Client: Let's start with a proline, the next-to-last residue of the target and the only proline at this site. It sits at the edge of a patch that also holds isoleucines, tyrosines and lysines. The target is a lipocalin-like domain-containing protein, and the binder is a nanobody.
The target sequence is: MKNAIMLLVLALFATSVHSQSLTQKDLTGTWLVTNVENSSSNLKMATAMKNAIINLYADNSFEIKEKQDDGTYSYKTTTNKNATWSYNPSTQTISTTRSKMTLKVSQSGGKTYFADADSGLKFEVTKPI
The starting nanobody is: EVQLVESGGGLVQAGGSLRLSCAASGRTSSIYEMGWFRQAPGKERTFVARIFRGVDNTYYADSVKGRFTISRDNAKNTVYLQMNSLKPEDTAIYYCAAESASKDQPPYAYWGQGTQVTVSS

Backbone model:
């Protein structure tokens, strides 16, 4: 009983520590949006972002590729070519330029989330590489 | 540079099966997605299926759902398309394509030369 409770608490604490310890290096790369929560907050954007690619490049350029539903090409870049990203690890917040996105990063249940303050949408994301 | 080579096409009777392969070579480390497209004579090229390299996430065109299965072998840099219950309307040149994580790449920057699939009635 006592050991099982201690292990449960350690597992929860370790999960919280990992979500608070994400670095810019951890975030750099290509992210796939696998699910969109709170989609009623902006249904058009939620539909566009399902299966979208969010690229957080090492040179701080920022790119979103949205899936086309016409069957010919899978993705279209929708962000300004000169958009950039930056990350504040103290607030776990990705800020962007030339875009309205401000993404709060969190981890829960082994999954990573980017919550967009402007739209109210919460993107479940994973690195597909 | 990435090269994609398709194989496994051929002539098959309606109701039959074929398995296509697409082998990727060259600078493949940035490839995060591979997929299949097809083009029937006189028609535009259309999406068939795609799979991510690092996650189990597949997507199918409605016309092939339940009949076609896309899979991968990352050790061989190869994707497969298992095509079951084939219909004459599946007749097309099947193209493999790949999506790269490289900055400012157009969508599906890499394409194979295609493999012919012909389904006889």
């Amino acid at each position: 009983m006592k050991n099982a409770i201690m292990l449960l608490v350690l597992a929860l604490f370790a999960t919280s520590v990992h979500s608070q310890s994400l670095t810019q290096k951890d975030l750099t790369g290509t992210w796939l949006v696998t699910n969109v929560e709170n989609s009623s907050s902006n249904l058009k954007m939620a539909t566009a972002m399902k299966n979208a690619i969010i690229n957080l490049y090492a040179d701080n350029s920022f790119e979103i590729k949205e899936k086309q539903d016409d069957g010919t090409y899978s993705y279209k870049t929708t962000t300004n070519k000169n958009a950039t990203w930056s990350y504040n690890p103290s607030t776990q917040t990705i800020s962007t330029t030339r875009s309205k996105m401000t993404l709060k990063v969190s981890q829960s249940g082994g999954k990573t989330y980017f919550a967009d303050a402007d739209s109210g949408l919460k993107f479940e994301v994973t690195k597909p590489i | 540079e990435v090269q994609l080579v398709e194989s496994g096409g051929g002539l098959v009777q309606a109701g039959g099966s074929l398995r296509l392969s697409c082998a990727a070579s060259g600078r493949t480390s940035s490839i995060y997605e591979m997929g299949w497209f097809r083009q029937a004579p006189g028609k535009e090229r259309t999406f068939v299926a795609r799979i991510f390299r690092g996650v189990d996430n597949t997507y199918y065109a409605d016309s092939v759902k339940g009949r076609f299965t896309i899979s991968r072998d990352n050790a061989k840099n190869t994707v497969y398309l298992q095509m079951n219950s084939l219909k004459p309307e599946d007749t097309a040149i099947y193209y493999c394509a790949a999506e790269s994580a490289s900055k400012d790449q157009p969508p599906y920057a890499y394409w194979g030369q295609g493999t012919q699939v012909t389904v006889s009635s």

Consultant: That is Pro128, counting sequentially along each chain rather than by an antibody scheme. In the starting model, the nanobody's Tyr32, in CDR1, packs against it and against the target's Thr30, Ile53 and Ile129. Gly54, in CDR2, bonds to it backbone to backbone. Everything here, structures and outcomes alike, is computed from how the modelled interfaces score; none of it is measured.

Client: The first candidate has three mutations: serine 30 to threonine and glutamate 33 to asparagine in CDR1, and glutamate 99 to methionine in CDR3. Ser30 only grazes the target's Ile129, Glu33 hydrogen-bonds to Tyr75, and Glu99 forms a salt bridge with Lys65. Is complex formation predicted to be favoured or disfavoured?

Consultant: Strongly disfavoured, by prediction, so the starting design remains the incumbent. The model finds no placement it trusts, so new contacts can't be read. Methionine carries no charge to pair with Lys65, which may contribute, but the three mutations can't be separated.

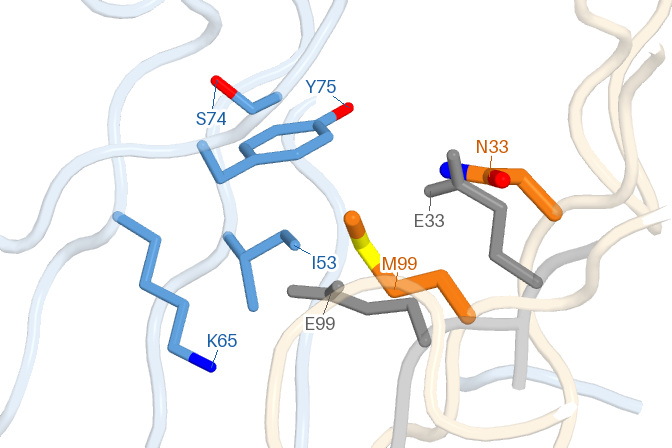
Glutamate 99 to methionine and glutamate 33 to asparagine, with old side chains gray, new ones orange and the target's Ile53, Lys65, Ser74 and Tyr75 blue. Each close-up shows one of several predicted models, with close polar atoms joined by dashes; the text counts only contacts that most of the models share.

Client: Next come tyrosine 59 to alanine in CDR2, with proline 107 to leucine and tyrosine 108 to phenylalanine in CDR3. The old residues pack on the target's Lys67, Tyr75 and Ser74 respectively. What is the predicted net effect on binding when the incumbent is altered this way?

Consultant: A net loss in predicted binding, and the incumbent stays. Again the pose is too uncertain to show what replaces those contacts. Alanine is far smaller than tyrosine and probably covers less of Lys67, though the loss can't be pinned on one mutation.

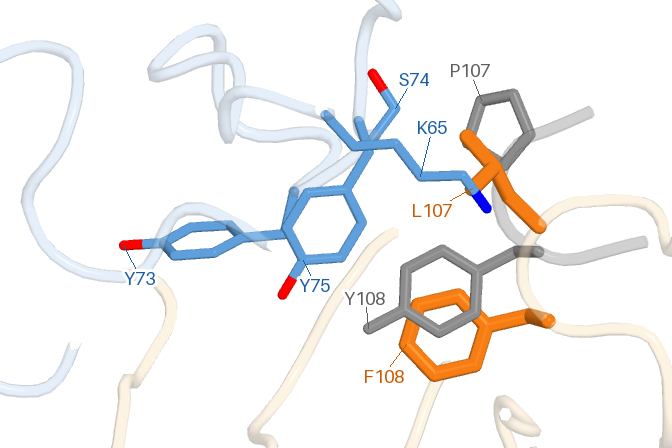
Proline 107 to leucine and tyrosine 108 to phenylalanine, near the target's Lys65, Tyr73, Ser74 and Tyr75.

Client: Now a single mutation in CDR3, serine 102 to arginine. The serine makes only marginal contact with the target's Tyr57. What's its predicted effect on binding?

Consultant: Positive, by prediction. Arg102 is carried forward in the new incumbent. Its contact with Tyr57 is as marginal as the serine's, so the contacts don't explain the gain.

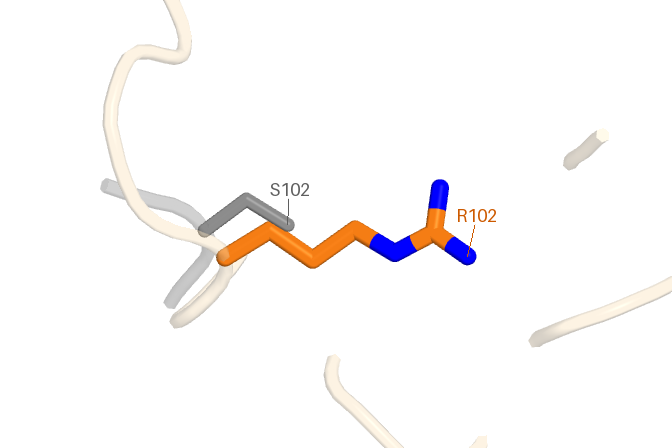
Serine 102 to arginine, with no target residue close enough to be drawn.

Client: Another single mutation: tyrosine 32 to phenylalanine, in CDR1. The tyrosine packs on the target's Thr30, Ile53, Pro128 and Ile129. Briefly: this mutation and binding?

Consultant: It impairs predicted binding, so Tyr32 stays. The phenylalanine keeps its packing on Ile53, Pro128 and Ile129 but loses Thr30. Elsewhere, Glu33 no longer packs on Tyr75, and Phe47's backbone bond with the target's Gly71 disappears. The missing hydroxyl is the only chemical difference, so it presumably matters in this setting.

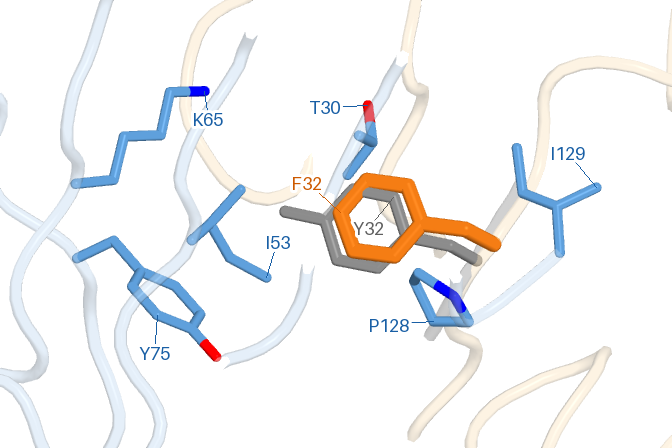
Tyrosine 32 to phenylalanine, near the target's Thr30, Ile53, Lys65, Tyr75, Pro128 and Ile129.

Client: The next candidate pairs asparagine 57 to aspartate, in CDR2, with glutamine 105 to alanine, in CDR3. Asn57 just brushes the target's Leu32 and Asn51; Gln105 has no lasting contact. Does this variant outperform the incumbent at binding?

Consultant: No, it is predicted to underperform, and neither mutation is kept. Neither new residue holds a steady contact. Val55 gains packing on Pro128, but Glu33 and Pro107 both lose theirs on Tyr75, and Phe47 loses its backbone bond with Gly71. Those losses plausibly outweigh the gain; the pair doesn't show which mutation causes them.

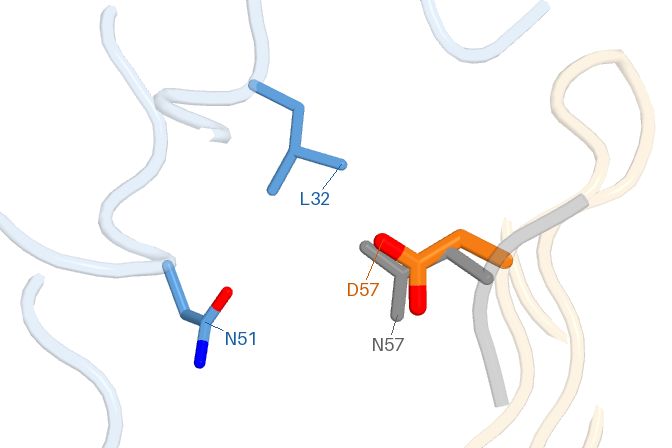
Asparagine 57 to aspartate, beside the target's Leu32 and Asn51.

Client: Two neighbours in CDR2 change next: arginine 53 to threonine and glycine 54 to aspartate. Arg53 lies at the fringe of Pro128, while Gly54 holds the backbone-to-backbone bond with that same proline. What is the predicted outcome for complex formation?

Consultant: Complex formation is predicted to be strongly disfavoured, and the incumbent stands. No reliable pose emerges. Aspartate adds a charged side chain where glycine has none, which may disturb the close approach to Pro128, but the threonine can't be cleared.

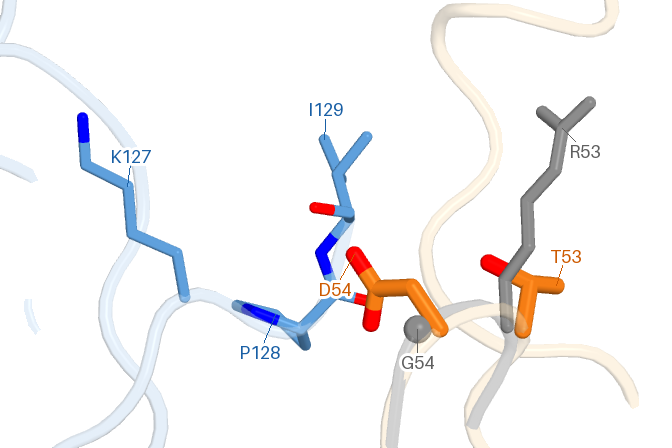
Glycine 54 to aspartate and arginine 53 to threonine, laid onto the earlier design's pose near the target's Lys127, Pro128 and Ile129.

Client: Take glutamine 105 to alanine by itself. The glutamine, in CDR3, still has no steady target contact. What is the predicted net effect on binding?

Consultant: A net loss in predicted binding, so Gln105 stays. The alanine touches nothing steadily either. What goes missing is nearby: Pro107's packing on Tyr75 and Tyr108's hydrogen bond to Lys67. Why this mutation disturbs them isn't clear from the contacts.

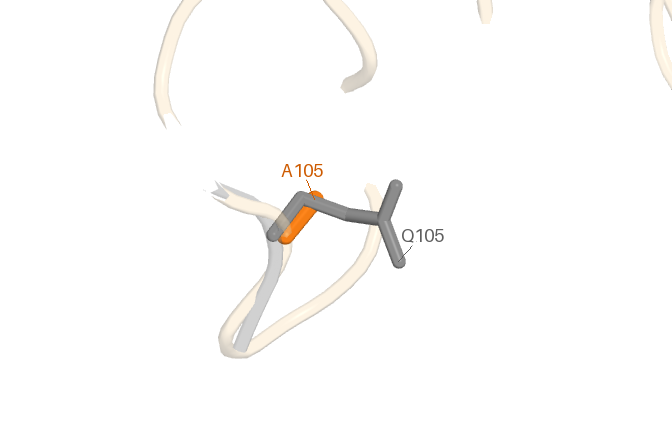
Glutamine 105 to alanine, with no target residue close enough to be drawn.

Client: A triple candidate follows: tyrosine 32 to phenylalanine in CDR1, valine 55 to alanine in CDR2 and serine 100 to arginine in CDR3. Tyr32 packs on Thr30, Ile53, Pro128 and Ile129. Val55 lightly touches the target's Leu32, Thr126, Lys127 and Pro128, and Ser100 skims Lys65. The predicted effect?

Consultant: Negative, and by a large margin in the prediction. Nothing is carried forward, and the pose is too unsure to give new contacts. Arginine would bring a positive charge towards the positive Lys65, a possible source of repulsion, though the three mutations remain entangled.

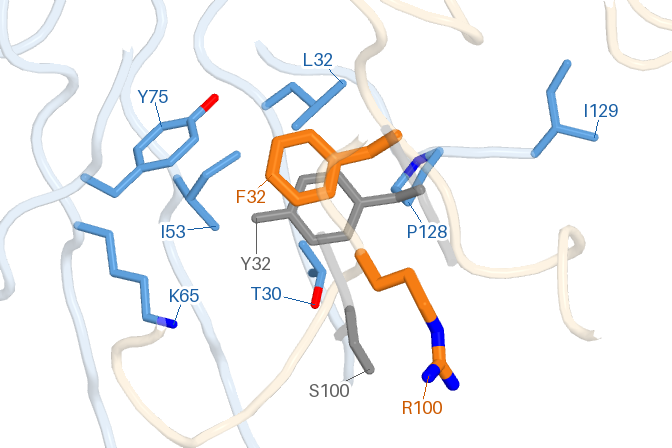
Tyrosine 32 to phenylalanine and serine 100 to arginine, near the target's Thr30, Leu32, Ile53, Lys65, Tyr75, Pro128 and Ile129.

Client: The same three positions, with different residues: tyrosine 32 to glutamine, valine 55 to isoleucine and serine 100 to alanine. The old contacts are as before. Briefly, this candidate and binding?

Consultant: It greatly impairs predicted binding, and the incumbent holds. The model can't settle on a pose. Glutamine is polar and has no ring to lay against Ile53, Pro128 and Ile129, a likely handicap, but its share of the loss is unknown.

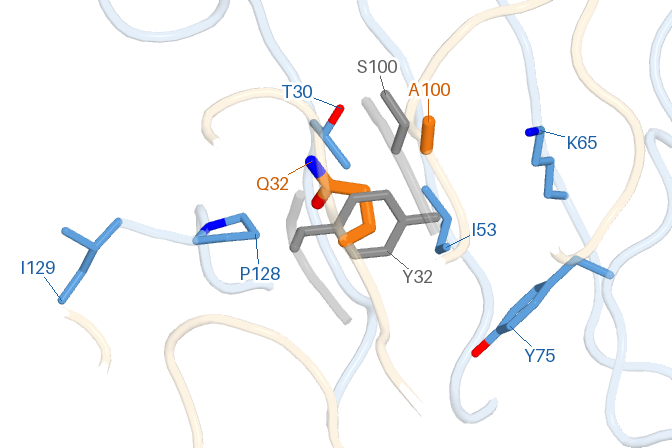
Tyrosine 32 to glutamine and serine 100 to alanine, near the target's Thr30, Ile53, Lys65, Tyr75, Pro128 and Ile129.

Client: Now phenylalanine 52 to tyrosine in CDR2 and tyrosine 108 to asparagine in CDR3. Phe52 packs on the target's Leu32. Tyr108 hydrogen-bonds to Lys67 and packs on Tyr75. Does the variant outperform the incumbent?

Consultant: No, it is predicted to underperform badly, and both old residues stay. There is no dependable pose to read. Asparagine lacks the aromatic ring that tyrosine packs on Tyr75, which may be part of the trouble; the role of Tyr52 can't be isolated.

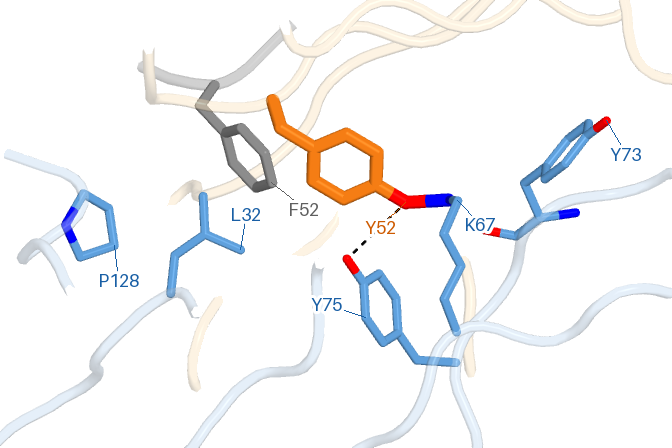
Phenylalanine 52 to tyrosine, near the target's Leu32, Lys67, Tyr73, Tyr75 and Pro128.

Client: Two CDR1 mutations: serine 30 to glutamine and tyrosine 32 to asparagine. Ser30 grazes Ile129, and Tyr32 has its usual packing on Thr30, Ile53, Pro128 and Ile129. Is complex formation predicted to be favoured?

Consultant: It is predicted to be strongly disfavoured, leaving the incumbent unchanged. The new contacts can't be resolved. Asparagine, like glutamine at this position, is polar and ringless beside a largely nonpolar patch. That is a reasonable suspicion, not an isolated cause.

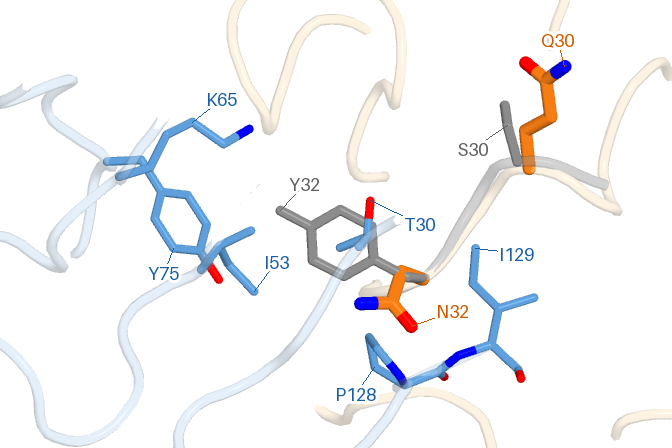
Tyrosine 32 to asparagine and serine 30 to glutamine, laid onto the earlier design's pose near the target's Thr30, Ile53, Lys65, Tyr75, Pro128 and Ile129.

Client: Asparagine 57 to aspartate, this time alone. Asn57 makes slight contact with Leu32 and Asn51. What is the predicted net effect on the incumbent's binding?

Consultant: A net loss in predicted binding, so Asn57 stays. Aspartate holds no steady contact. Val55 gains packing on Pro128, but Glu33's packing on Tyr75, Phe47's backbone bond with Gly71 and Tyr108's hydrogen bond to Lys67 all go. The contacts don't say why one added charge has that reach.

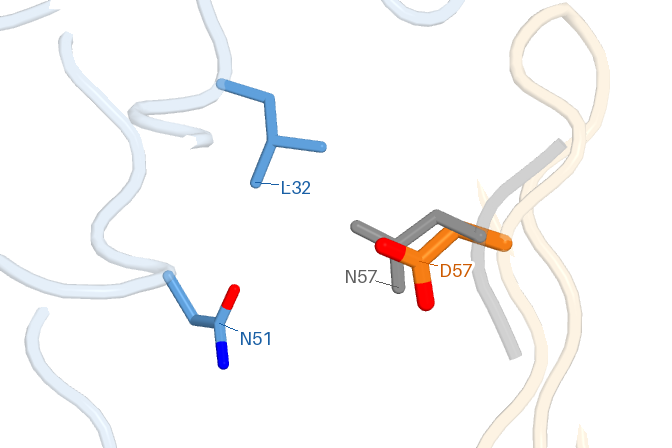
Asparagine 57 to aspartate alone, beside the target's Leu32 and Asn51.

Client: Next, glutamate 33 to aspartate in CDR1 and alanine 101 to glycine in CDR3. In the incumbent, Glu33 forms a salt bridge with Lys67 and both hydrogen-bonds to and packs on Tyr75. Ala101 lightly touches the target's Thr30, Tyr57 and Ile129. The predicted effect?

Consultant: Negative, with a large predicted drop, and neither mutation is kept. The pose isn't trustworthy. Aspartate keeps the charge but is shorter, so it may reach Lys67 and Tyr75 less well; the glycine could matter too.

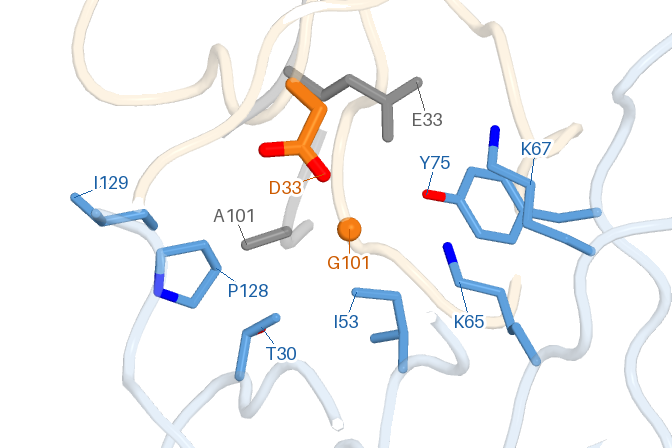
Glutamate 33 to aspartate and alanine 101 to glycine, laid onto the earlier design's pose near the target's Thr30, Ile53, Lys65, Lys67, Tyr75, Pro128 and Ile129.

Client: A single CDR2 mutation: valine 55 to asparagine. The valine has light contact with Leu32, Thr126, Lys127 and Pro128. Briefly, this and binding?

Consultant: It greatly impairs predicted binding, so Val55 stays. The asparagine hydrogen-bonds to the target's Asn51 and to the backbone of Thr34, on which it also packs, and the whole pose shifts. Arg50, Phe52 and Tyr59 gain contacts, while Glu33 loses Tyr75 and Phe47 loses Gly71. A polar side chain probably suits the spot by Leu32 and Pro128 poorly, and the new hydrogen bonds don't compensate.

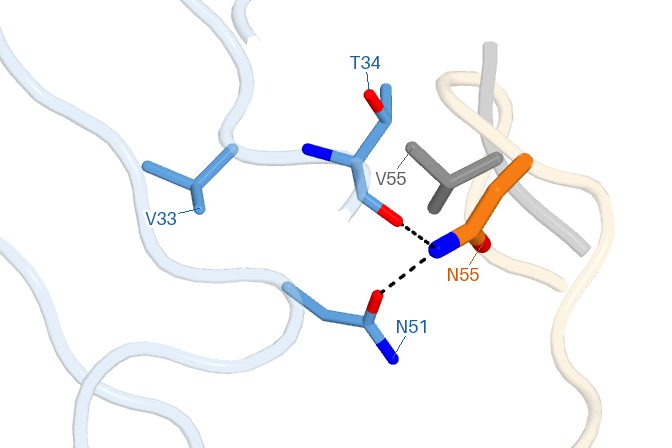
Valine 55 to asparagine, with the old binder laid onto the new pose near the target's Val33, Thr34 and Asn51.

Client: Valine 55 to threonine, again alone, with the same light contacts at stake. Does it outperform the incumbent?

Consultant: No, it is predicted to underperform by a wide margin, and the valine remains. No firm pose results. Threonine is close to valine in size but carries a polar hydroxyl, so polarity is the likelier problem here.

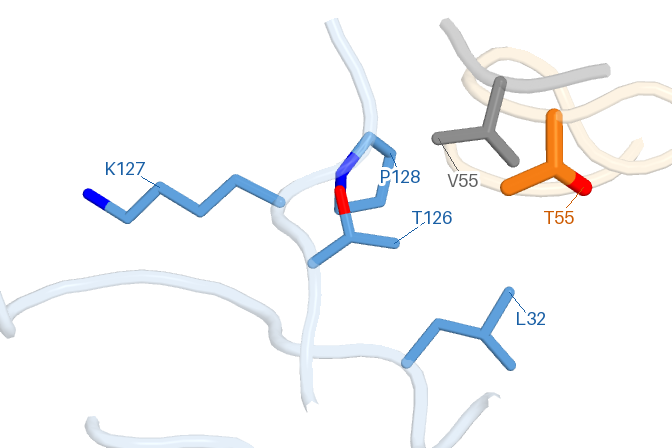
Valine 55 to threonine, near the target's Leu32, Thr126, Lys127 and Pro128.

Client: Three mutations together: tyrosine 32 to phenylalanine and methionine 34 to isoleucine in CDR1, and glutamine 105 to alanine in CDR3. Tyr32 packs on Thr30, Ile53, Pro128 and Ile129; Met34 and Gln105 have no steady target contact. What is the predicted outcome for complex formation?

Consultant: Complex formation is predicted to be favoured. All three mutations join Arg102 in the new incumbent. Phe32 packs on Ile53, Tyr75 and Ile129. The backbone of Ala105 bonds to Lys65, that of Ala101 to Asn55 and Tyr57, and Glu99's side chain to the backbone of Tyr75. Glu33 loses Tyr75, and Phe47 loses Gly71. The new CDR3 bonds plausibly pay for that. Phe32 and Ala105 were each predicted to hurt alone, so the gain belongs to the combination; Ile34 is untested by itself.

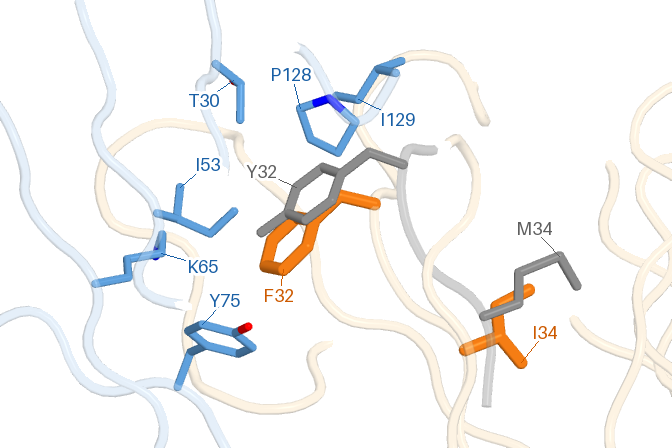
Tyrosine 32 to phenylalanine and methionine 34 to isoleucine, near the target's Thr30, Ile53, Lys65, Tyr75, Pro128 and Ile129.

Client: On that background, glutamate 33 to valine, arginine 53 to tryptophan and arginine 102 to proline. Glu33 has its salt bridge with Lys67, Arg53 brushes Pro128 and Ile129, and Arg102 lies at the margin of Tyr57, Glu63 and Lys65. What is the predicted net effect on binding?

Consultant: A large net loss in predicted binding, and the incumbent stays as it is. No credible pose appears. Proline removes arginine's positive charge from the neighbourhood of the negative Glu63, one possible factor among three mutations.

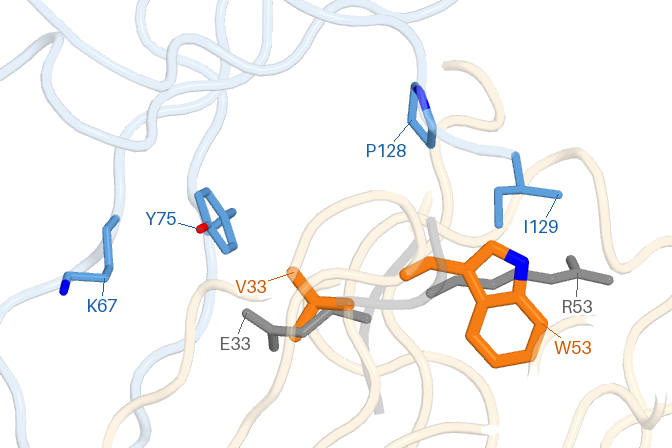
Arginine 53 to tryptophan and glutamate 33 to valine, near the target's Lys67, Tyr75, Pro128 and Ile129.

Client: Then glutamate 33 to leucine in CDR1 with asparagine 57 to aspartate in CDR2. Glu33 has the salt bridge with Lys67, and Asn57 now hydrogen-bonds to Asn51. The predicted effect?

Consultant: Positive, by prediction, and both mutations are carried forward. Leu33 packs on the target's Tyr73, while Asp57 only brushes Asn51. Phe37 and Phe47, both framework residues, now pack on Thr72, and Tyr108's side chain bonds to the backbone of Thr72. Arg50 no longer sits close to the like-charged Lys67. Nonpolar leucine against a tyrosine ring is a plausible source of the gain, but leucine isn't tested alone.

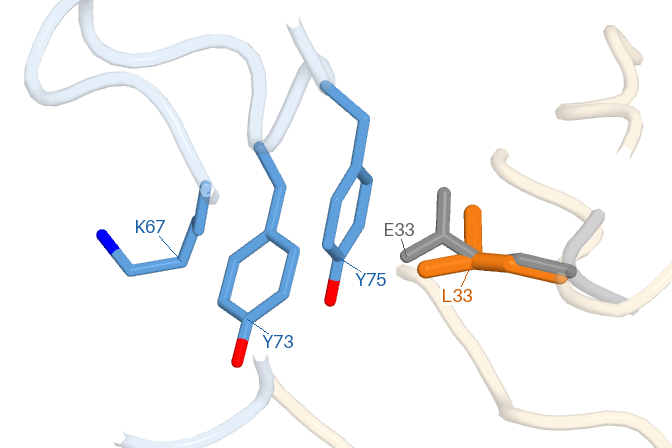
Glutamate 33 to leucine, near the target's Lys67, Tyr73 and Tyr75.

Client: Where does that leave the design?

Consultant: This last incumbent is the overall best, predicted to bind far better than the start, with a confidently modelled interface. It carries Phe32, Leu33, Ile34, Asp57, Arg102 and Ala105.
The final nanobody is: EVQLVESGGGLVQAGGSLRLSCAASGRTSSIFLIGWFRQAPGKERTFVARIFRGVDDTYYADSVKGRFTISRDNAKNTVYLQMNSLKPEDTAIYYCAAESARKDAPPYAYWGQGTQVTVSS

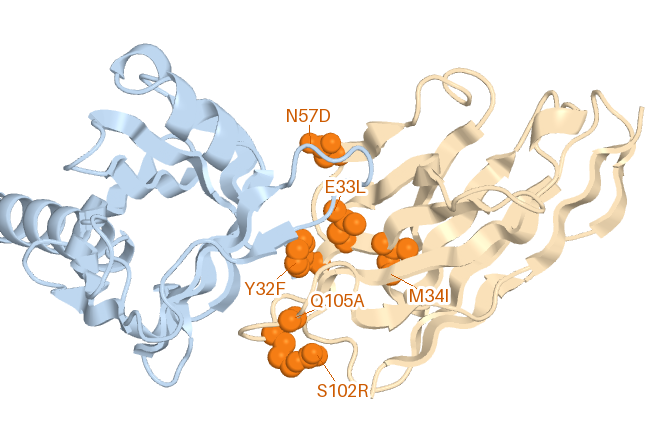
The whole final complex, with the target pale blue, the binder pale orange and the side chains that differ from the start shown as orange spheres.

Client: So what does this target want from a binder?

Consultant: The predictions favor an aromatic ring at position 32, against Ile53, Tyr75 and Pro128. Phenylalanine does well only in combination, and the polar replacements appear only in candidates that fare badly. Position 33 seems to suit leucine, packed on Tyr73, though valine fails in other company, so being nonpolar is no guarantee.

Client: And CDR2?

Consultant: Keep valine at 55, beside Leu32 and Pro128. This is the clearest lesson, since asparagine and threonine each bring a large predicted loss alone. Glycine at 54, for its backbone bond with Pro128, and phenylalanine at 52, on Leu32, look worth keeping, though their replacements were tried only alongside other mutations. Aspartate at 57 depends on its surroundings: it hurts alone, yet sits in the best design.

Client: CDR3?

Consultant: There the backbone does much of the work: residues 101, 103, 104 and 105 bond through it to the strands at Asn55, Tyr57, Glu63 and Lys65. Among side chains, Glu99 bonds to the backbone of Tyr75, Lys103 to that of Lys81, and Tyr108 packs along Tyr73 and Ser74. Arginine at 102 is favored on its own evidence, for reasons the contacts don't show.

Client: What should a designer avoid?

Consultant: Polar side chains at 55 above all and, more tentatively, ringless polar ones at 32, a charged side chain at 54 and added positive charge near Lys65. It also pays to retest mutations as the background changes, because three that look harmful alone end up in the design predicted to bind best.